# Side-chain swaps in a minibinder against a bacterial UPF0175 family protein

The target is a bacterial protein of the UPF0175 family, or possibly one domain of it. Its site comprises a helix with both hydrophobic and charged side chains, the loop leading into it, and a patch earlier in the chain.

Target: MVIKSEWEINQLIRAGLYSDPDAVLRSALNALFVLHPEQKLQMIIAAYRVGDISLGKAAELLGISSEEMKDQFRQAGVPVHLGPQSVEELKKEITAFESTDTDHL

Starting minibinder, 81 residues: SDEERARRNLRRLQLQMRKFVLEQVEKRVAAAGGGLSEAEIRAFLQDLYQRAMDAAWRVFSADPLDPDIEDRLQAALEALV

The predicted pose of the binder on its target:
């Protein structure tokens, strides 16, 4: 018989240990990341690689400085993209965003 | 749909923050009258770009459908300089 996590979450709330399901999840994730800090780092790296977060946001989520975040990315073999290398590259990004903003239906 | 509006808002904010960074870099270069190296310009650009990107993400995440979302980002961007 498989017991669903939903039932366990509800029993923790019923017992008065947590106020709501989000509190249970936050506590469980905190505990997971304490036991497996490498999983938190990999989650942050994955989000950074796909452009969902910036370097500064990654540092904030891990509670470290931007310089420490750069070091972590380098140690993990992650290319550190600090944004455009020049005004010309920034202008190219702007043009690219403008050209993908096509007419709406 | 709300998803389409949120996606459109995200693109707008991504464009808005980039234009802000360009404006600030061009102002910095003009104020320096040719006294900045390419490395100094790159460092200023990349620092501001990262901070502006963080501001855009923060504003979007707080309320992706806020009708004043561009005004909120502009205020956050101006606080960076």
């Amino acid at each position: 018989m498989v017991i669903k996590s939903e039932w366990e979450i509800n029993q923790l709330i019923r017992a008065g240990l947590y106020s709501d399901p989000d509190a249970v999840l936050r506590s469980a994730l905190n505990a997971l990341f304490v036991l497996h800090p490498e999983q938190k780092l990999q989650m942050i790296i994955a989000a950074y690689r796909v452009g969902d977060i910036s370097l500064g946001k990654a540092a904030e989520l891990l509670g470290i400085s931007s310089e420490e975040m750069k070091d972590q990315f380098r140690q993990a073999g992650v290319p550190v993209h600090l944004g455009p290398q020049s005004v010309e590259e920034l202008k190219k990004e702007i043009t690219a965003f403008e050209s993908t903003d096509t007419d709406h239906l | 749909s709300d998803e389409e509006r949120a996606r459109r808002n995200l693109r707008r904010l991504q464009l808005q923050m980039r234009k802000f960074v360009l404006e600030q870099v061009e102002k910095r270069v003009a104020a320096a009258g040719g006294g900045l190296s390419e490395a100094e310009i790159r460092a200023f650009l990349q620092d501001l770009y990262q901070r502006a990107m963080d501001a855009a993400w923060r504003v979007f995440s707080a309320d992706p459908l806020d009708p004043d979302i561009e005004d909120r980002l502009q205020a956050a961007l101006e606080a960076l300089v």

Binder helix 1 lies along target L90, I94 and F97, while helix 2 meets the loop from L82 to S86 and reaches target S54 and K57. All structures and binding changes here are model predictions rather than experimental observations. Each trial alters the incumbent, the best design so far.

## Trial 1: S37T+M53Q

Binder S37, in a loop, and M53, on helix 2, have no steady target contact. Predicted affinity is essentially unchanged, so the starting design stays. Neither replacement engages the target, which probably explains the tolerance.

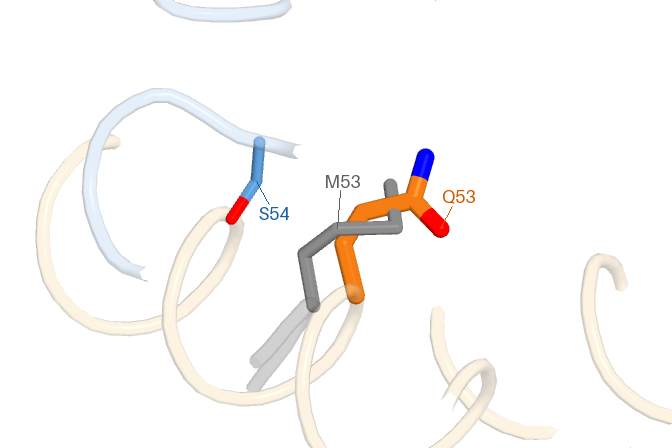
M53Q near target S54, with the old side chain gray, the new one orange and the target blue. Throughout, dashed lines are the polar contacts of just the one model drawn; the text goes by what most predictions agree on, which may be fewer bonds.

## Trial 2: R42V+D54E

On helix 2, R42 rests against target Q85, while D54 hydrogen-bonds to target S54 and touches G56. The variant ranks about level and is not kept. V42 still meets Q85, and E54 preserves the hydrogen bond, suggesting that a longer acid can serve here.

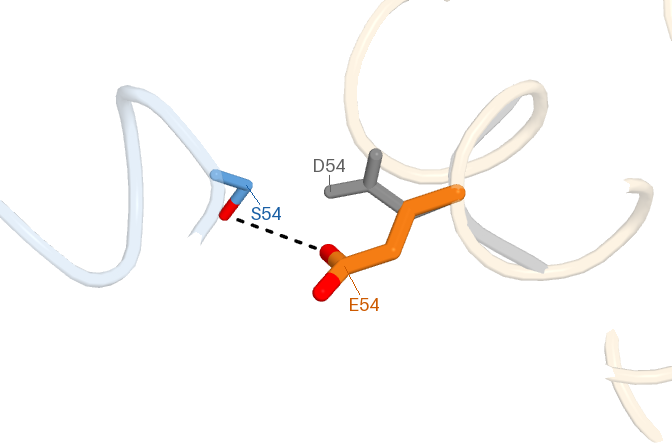
D54E beside target S54, with the old binder overlaid on the new pose.

## Trial 3: R18E+Y49N

Binder R18 lies across target L90, I94 and F97 and forms a salt bridge with E93. Binder Y49 contacts G83, P84 and L90 and hydrogen-bonds to the same E93.

Predicted affinity falls sharply, and the model cannot place the binder reliably. Glutamate would likely repel E93, and asparagine lacks tyrosine's reach, but their effects cannot be separated.

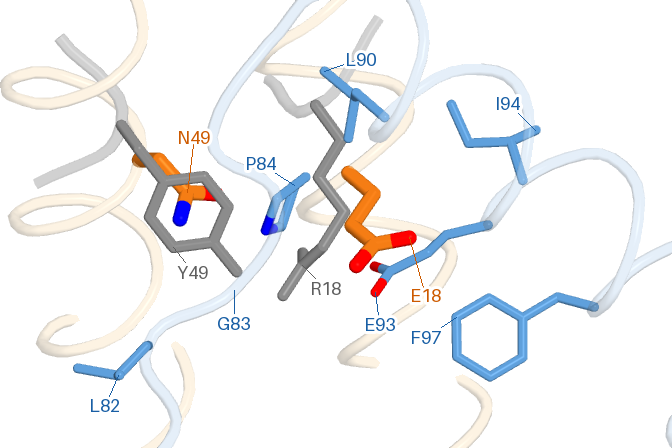
R18E+Y49N with target P84, L90, E93, I94 and F97.

## Trial 4: E26V+L45E

Binder E26 forms a salt bridge with target K91, and L45 nestles among target P84, S86, V87 and L90. The pair underperforms badly in silico, leaving no trustworthy pose. Valine cannot pair with lysine, and glutamate brings charge into a largely nonpolar patch; either could be responsible.

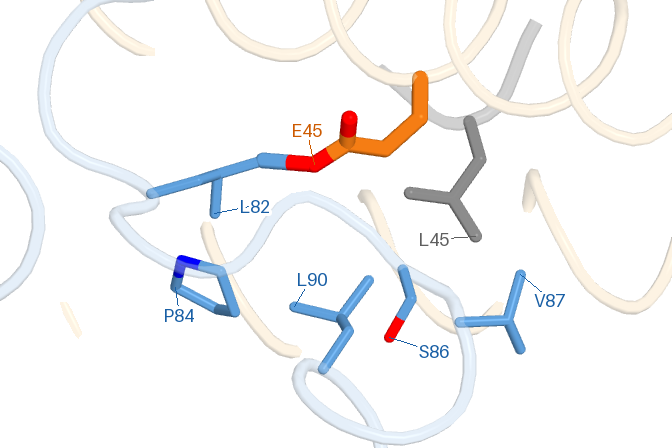
L45E amid target L82, P84, S86, V87 and L90.

## Trial 5: W57F+A62G

On helix 2, W57 leans on target K57, while A62 has no lasting contact. Predicted affinity holds about steady, and the starting design remains the incumbent. F57 touches target S54 instead and G62 stays free, so a smaller aromatic ring seems adequate at this stage.

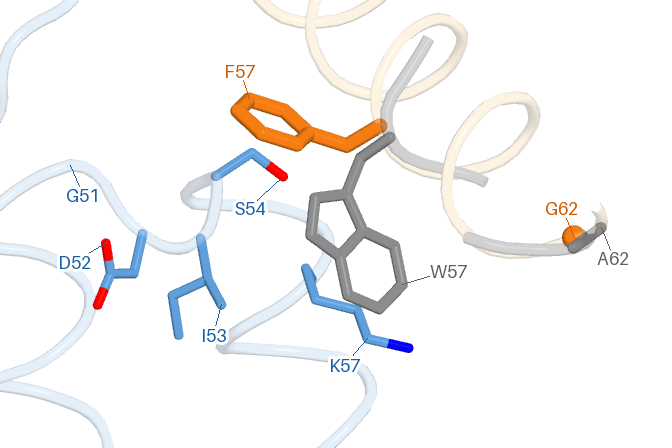
W57F+A62G with target G51 through S54 and K57.

## Trial 6: A43D+R58D

Neither A43 nor R58, both on binder helix 2, steadily touches the target. This variant outperforms the incumbent in silico and replaces it.

D43 makes no contact, but D58 forms a salt bridge with target K57. Binder M53 now meets target G51 and D52, and Q46 gains a hydrogen bond to the G83 backbone. Turning a positive charge negative beside a lysine is the likeliest explanation, though D43 may contribute.

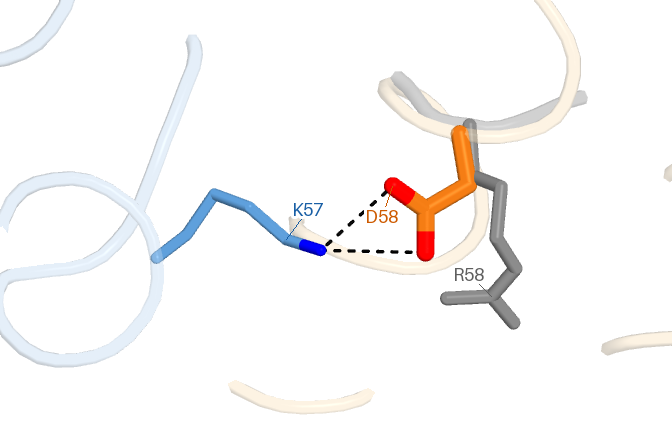
R58D next to target K57.

## Trial 7: N9T+F60H

Binder N9, on helix 1, and F60, on helix 2, both lack steady target contacts. Predicted affinity rises, and the swaps join A43D+R58D in the incumbent. Neither new residue engages the target, although binder W57 gains contact with target L61. The contacts offer no direct explanation.

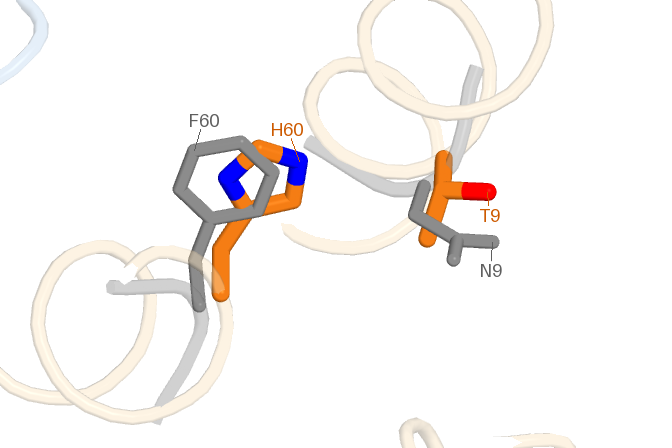
N9T+F60H, with no target residue near enough to draw.

## Trial 8: R11D+W57R

In the incumbent, R11 rests on target F97, and W57 covers target D52, I53, K57 and L61. The variant ranks far worse and is discarded.

D11 only grazes F97, R57 scarcely reaches target G51, and binder Q14 loses its hydrogen bond to target D52. Arginine may suit the lysine and nonpolar side chains here less well than an aromatic ring, but shortening residue 11 could also matter.

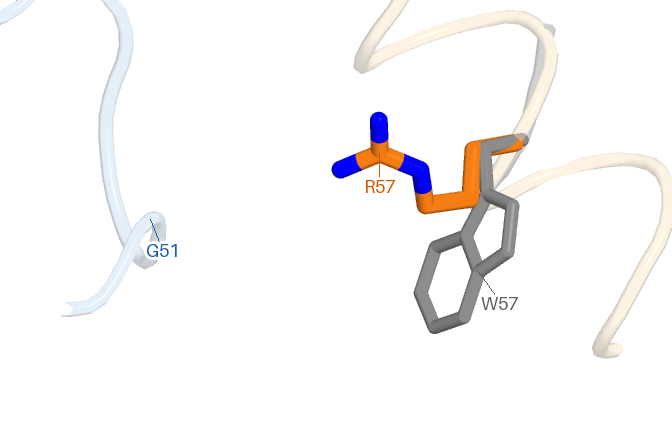
W57R near target G51, with the old binder overlaid on the new pose.

## Trial 9: L15I+Y49M

Binder L15 sits against target I94, F97 and E98, while Y49 spans G83, P84 and L90 and hydrogen-bonds to E93. Predicted affinity is much lower, so neither swap is kept.

I15 loses I94, M49 merely brushes the target, and binder L45 loses V87 and L90. Methionine has neither ring nor hydroxyl, and isoleucine branches closer to the backbone than leucine, so both may spoil the fit.

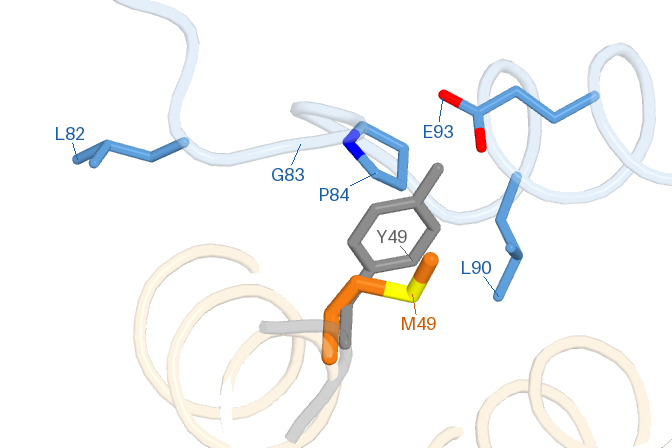
Y49M facing target L82, G83, P84, L90 and E93.

## Trial 10: R12E+D58Y

Binder R12 only skims target D101, whereas D58 holds the salt bridge to target K57. The design underperforms by a wide margin in silico. Neither replacement makes steady contact. The lost bridge is a plausible cause, although E12 also adds negative charge near an acidic stretch of the target.

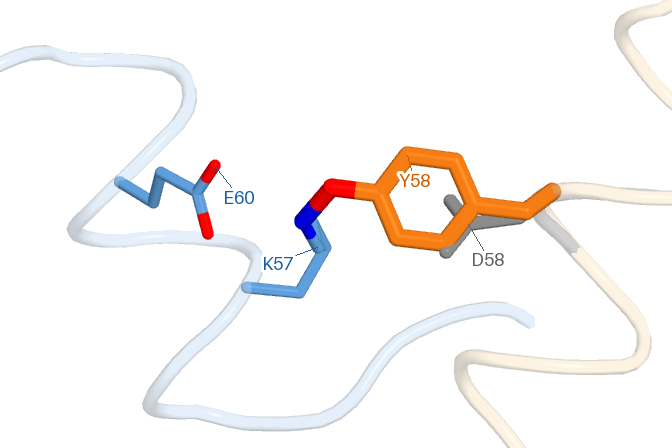
D58Y with target K57 and E60.

## Trial 11: D54S+D58A

Binder D54 hydrogen-bonds to the side chain and backbone of target S54 and touches target K57, the partner of D58. Predicted affinity falls steeply.

The new serine barely reaches target G51, A58 has no steady contact, and binder Q14 and M53 both lose target D52. Together, the two acids probably anchor this part of helix 2.

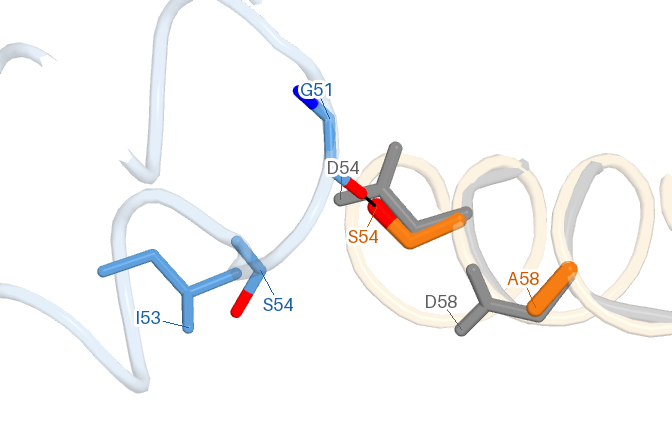
D54S+D58A with target G51, I53 and S54, the old binder overlaid on the new pose.

## Trial 12: L22Y+D54L

Binder L22 fits against target L90, K91 and I94, while D54 bonds to target S54. This combination ranks much worse, and the pose shifts.

Y22 adds contact with target V87, but L54 only brushes target R49, and the bridge from binder E26 to target K91 breaks. Leucine's side chain cannot hydrogen-bond, and the bulkier tyrosine may displace helix 1. An added contact need not mean a better fit.

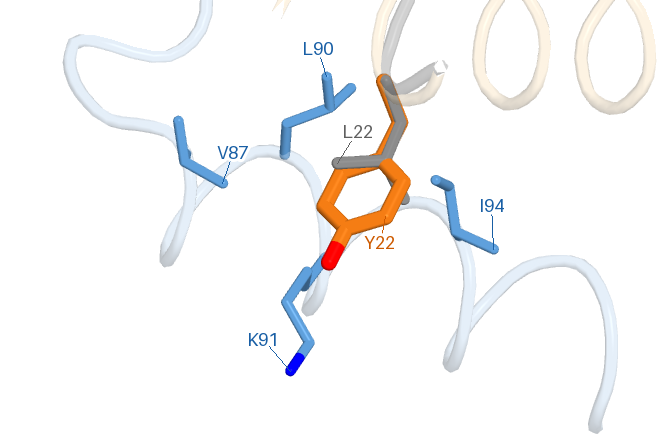
L22Y against target V87, L90, K91 and I94, with the old binder overlaid on the new pose.

## Trial 13: Q50N+M53Q

Binder Q50 touches target S54 and L82 and hydrogen-bonds to the L82 backbone. M53 now lies on target G51, D52 and I53. Predicted affinity is lower, and the incumbent stands.

N50 keeps the hydrogen bond but no longer rests against L82. Q53 bonds to the backbone of target G51 and S54 but loses D52. M53Q seemed harmless in trial 1, before methionine was engaged; either its setting has changed or the shorter N50 carries the cost.

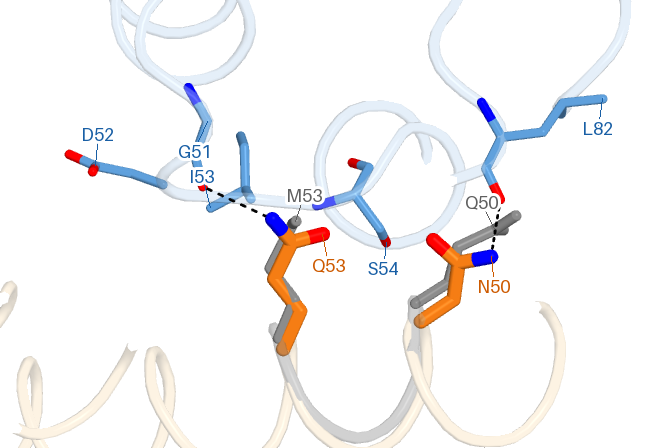
Q50N+M53Q with target G51 through S54 and L82.

## Trial 14: M53K+D54P

These binder neighbors together cover target G51 through S54 and K57. With both swapped, predicted affinity falls a long way.

K53 finds no steady partner, and P54 only skims target S54 and G56. Proline removes the carboxylate and tends to distort helices, so lysine's share of the loss is uncertain.

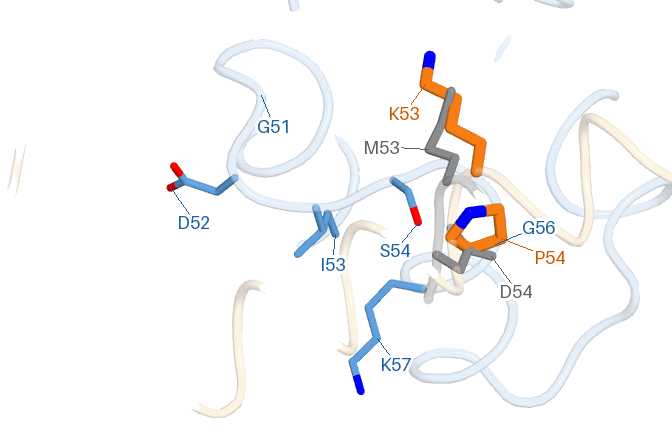
M53K+D54P with target G51 through S54, G56 and K57.

## Trial 15: R42L+M53N

Binder R42 contacts target Q85, and M53 contacts target G51, D52 and I53. The variant ranks far below the incumbent.

L42 retains Q85, but N53 hardly touches target S54, and binder Q14 and E26 lose their polar links. Since valine was tolerated at 42, suspicion falls on asparagine, probably too short to replace methionine.

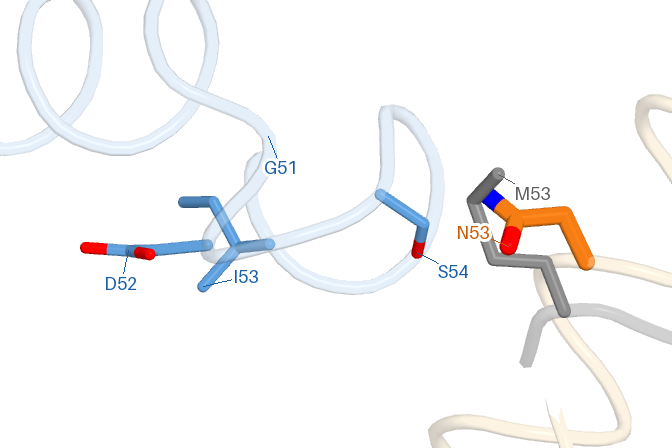
M53N near target G51, D52, I53 and S54.

## Trial 16: E26D+L45F

Binder E26 pairs with target K91, and L45 contacts target P84, S86, V87 and L90. The pair underperforms in silico and is dropped.

D26 loses the bridge, presumably for lack of reach. F45 loses L90, and binder Q46 and Q50 lose hydrogen bonds to the target loop's backbone. Preserving charge or hydrophobicity apparently does not suffice when size changes.

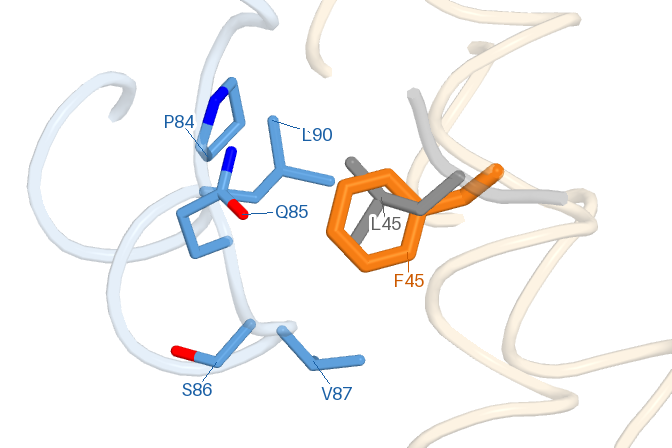
L45F among target P84, Q85, S86, V87 and L90.

## The resulting design

The best design, from trial 7, carries N9T+A43D+R58D+F60H. It ranks far better than the start, and its interface is predicted with confidence.

Sequence: SDEERARRTLRRLQLQMRKFVLEQVEKRVAAAGGGLSEAEIRDFLQDLYQRAMDAAWDVHSADPLDPDIEDRLQAALEALV

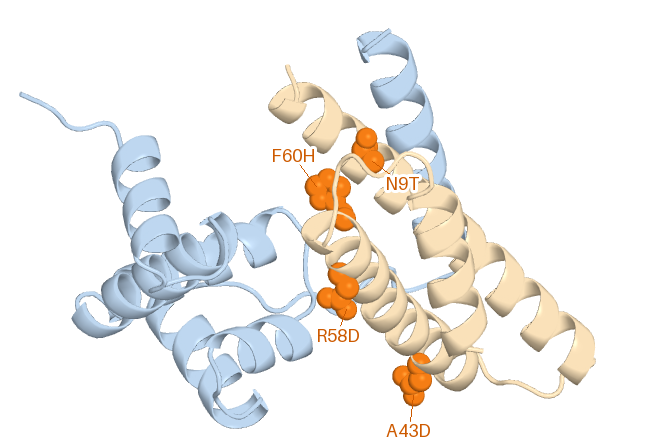
The final complex, with the target pale blue, the binder pale orange and side chains changed from the start as orange spheres.

## What this target wants

Because swaps came in pairs, individual preferences remain inferences. Along the target helix, the predictions favor nonpolar binder residues at 15, 21, 22 and 45 against L90, I94 and F97, with leucine where it was tested. Around these, binder R18, K19 and E26 complement target E93, E98 and K91. Binder Y49 links the target's loop to E93, while Q46 and Q50 bond to that loop's backbone.

At the patch from target G51 to L61, the predictions favor binder methionine at 53, an aromatic ring at 57, and acids at 54 and 58 facing target S54 and K57. Binder T9, D43 and H60 accompany the gains without steady target contacts, and position 42 appears flexible.

The predictions argue against removing those acids, putting charge at binder 45 or 57, replacing Y49, or shortening side chains that must reach a partner.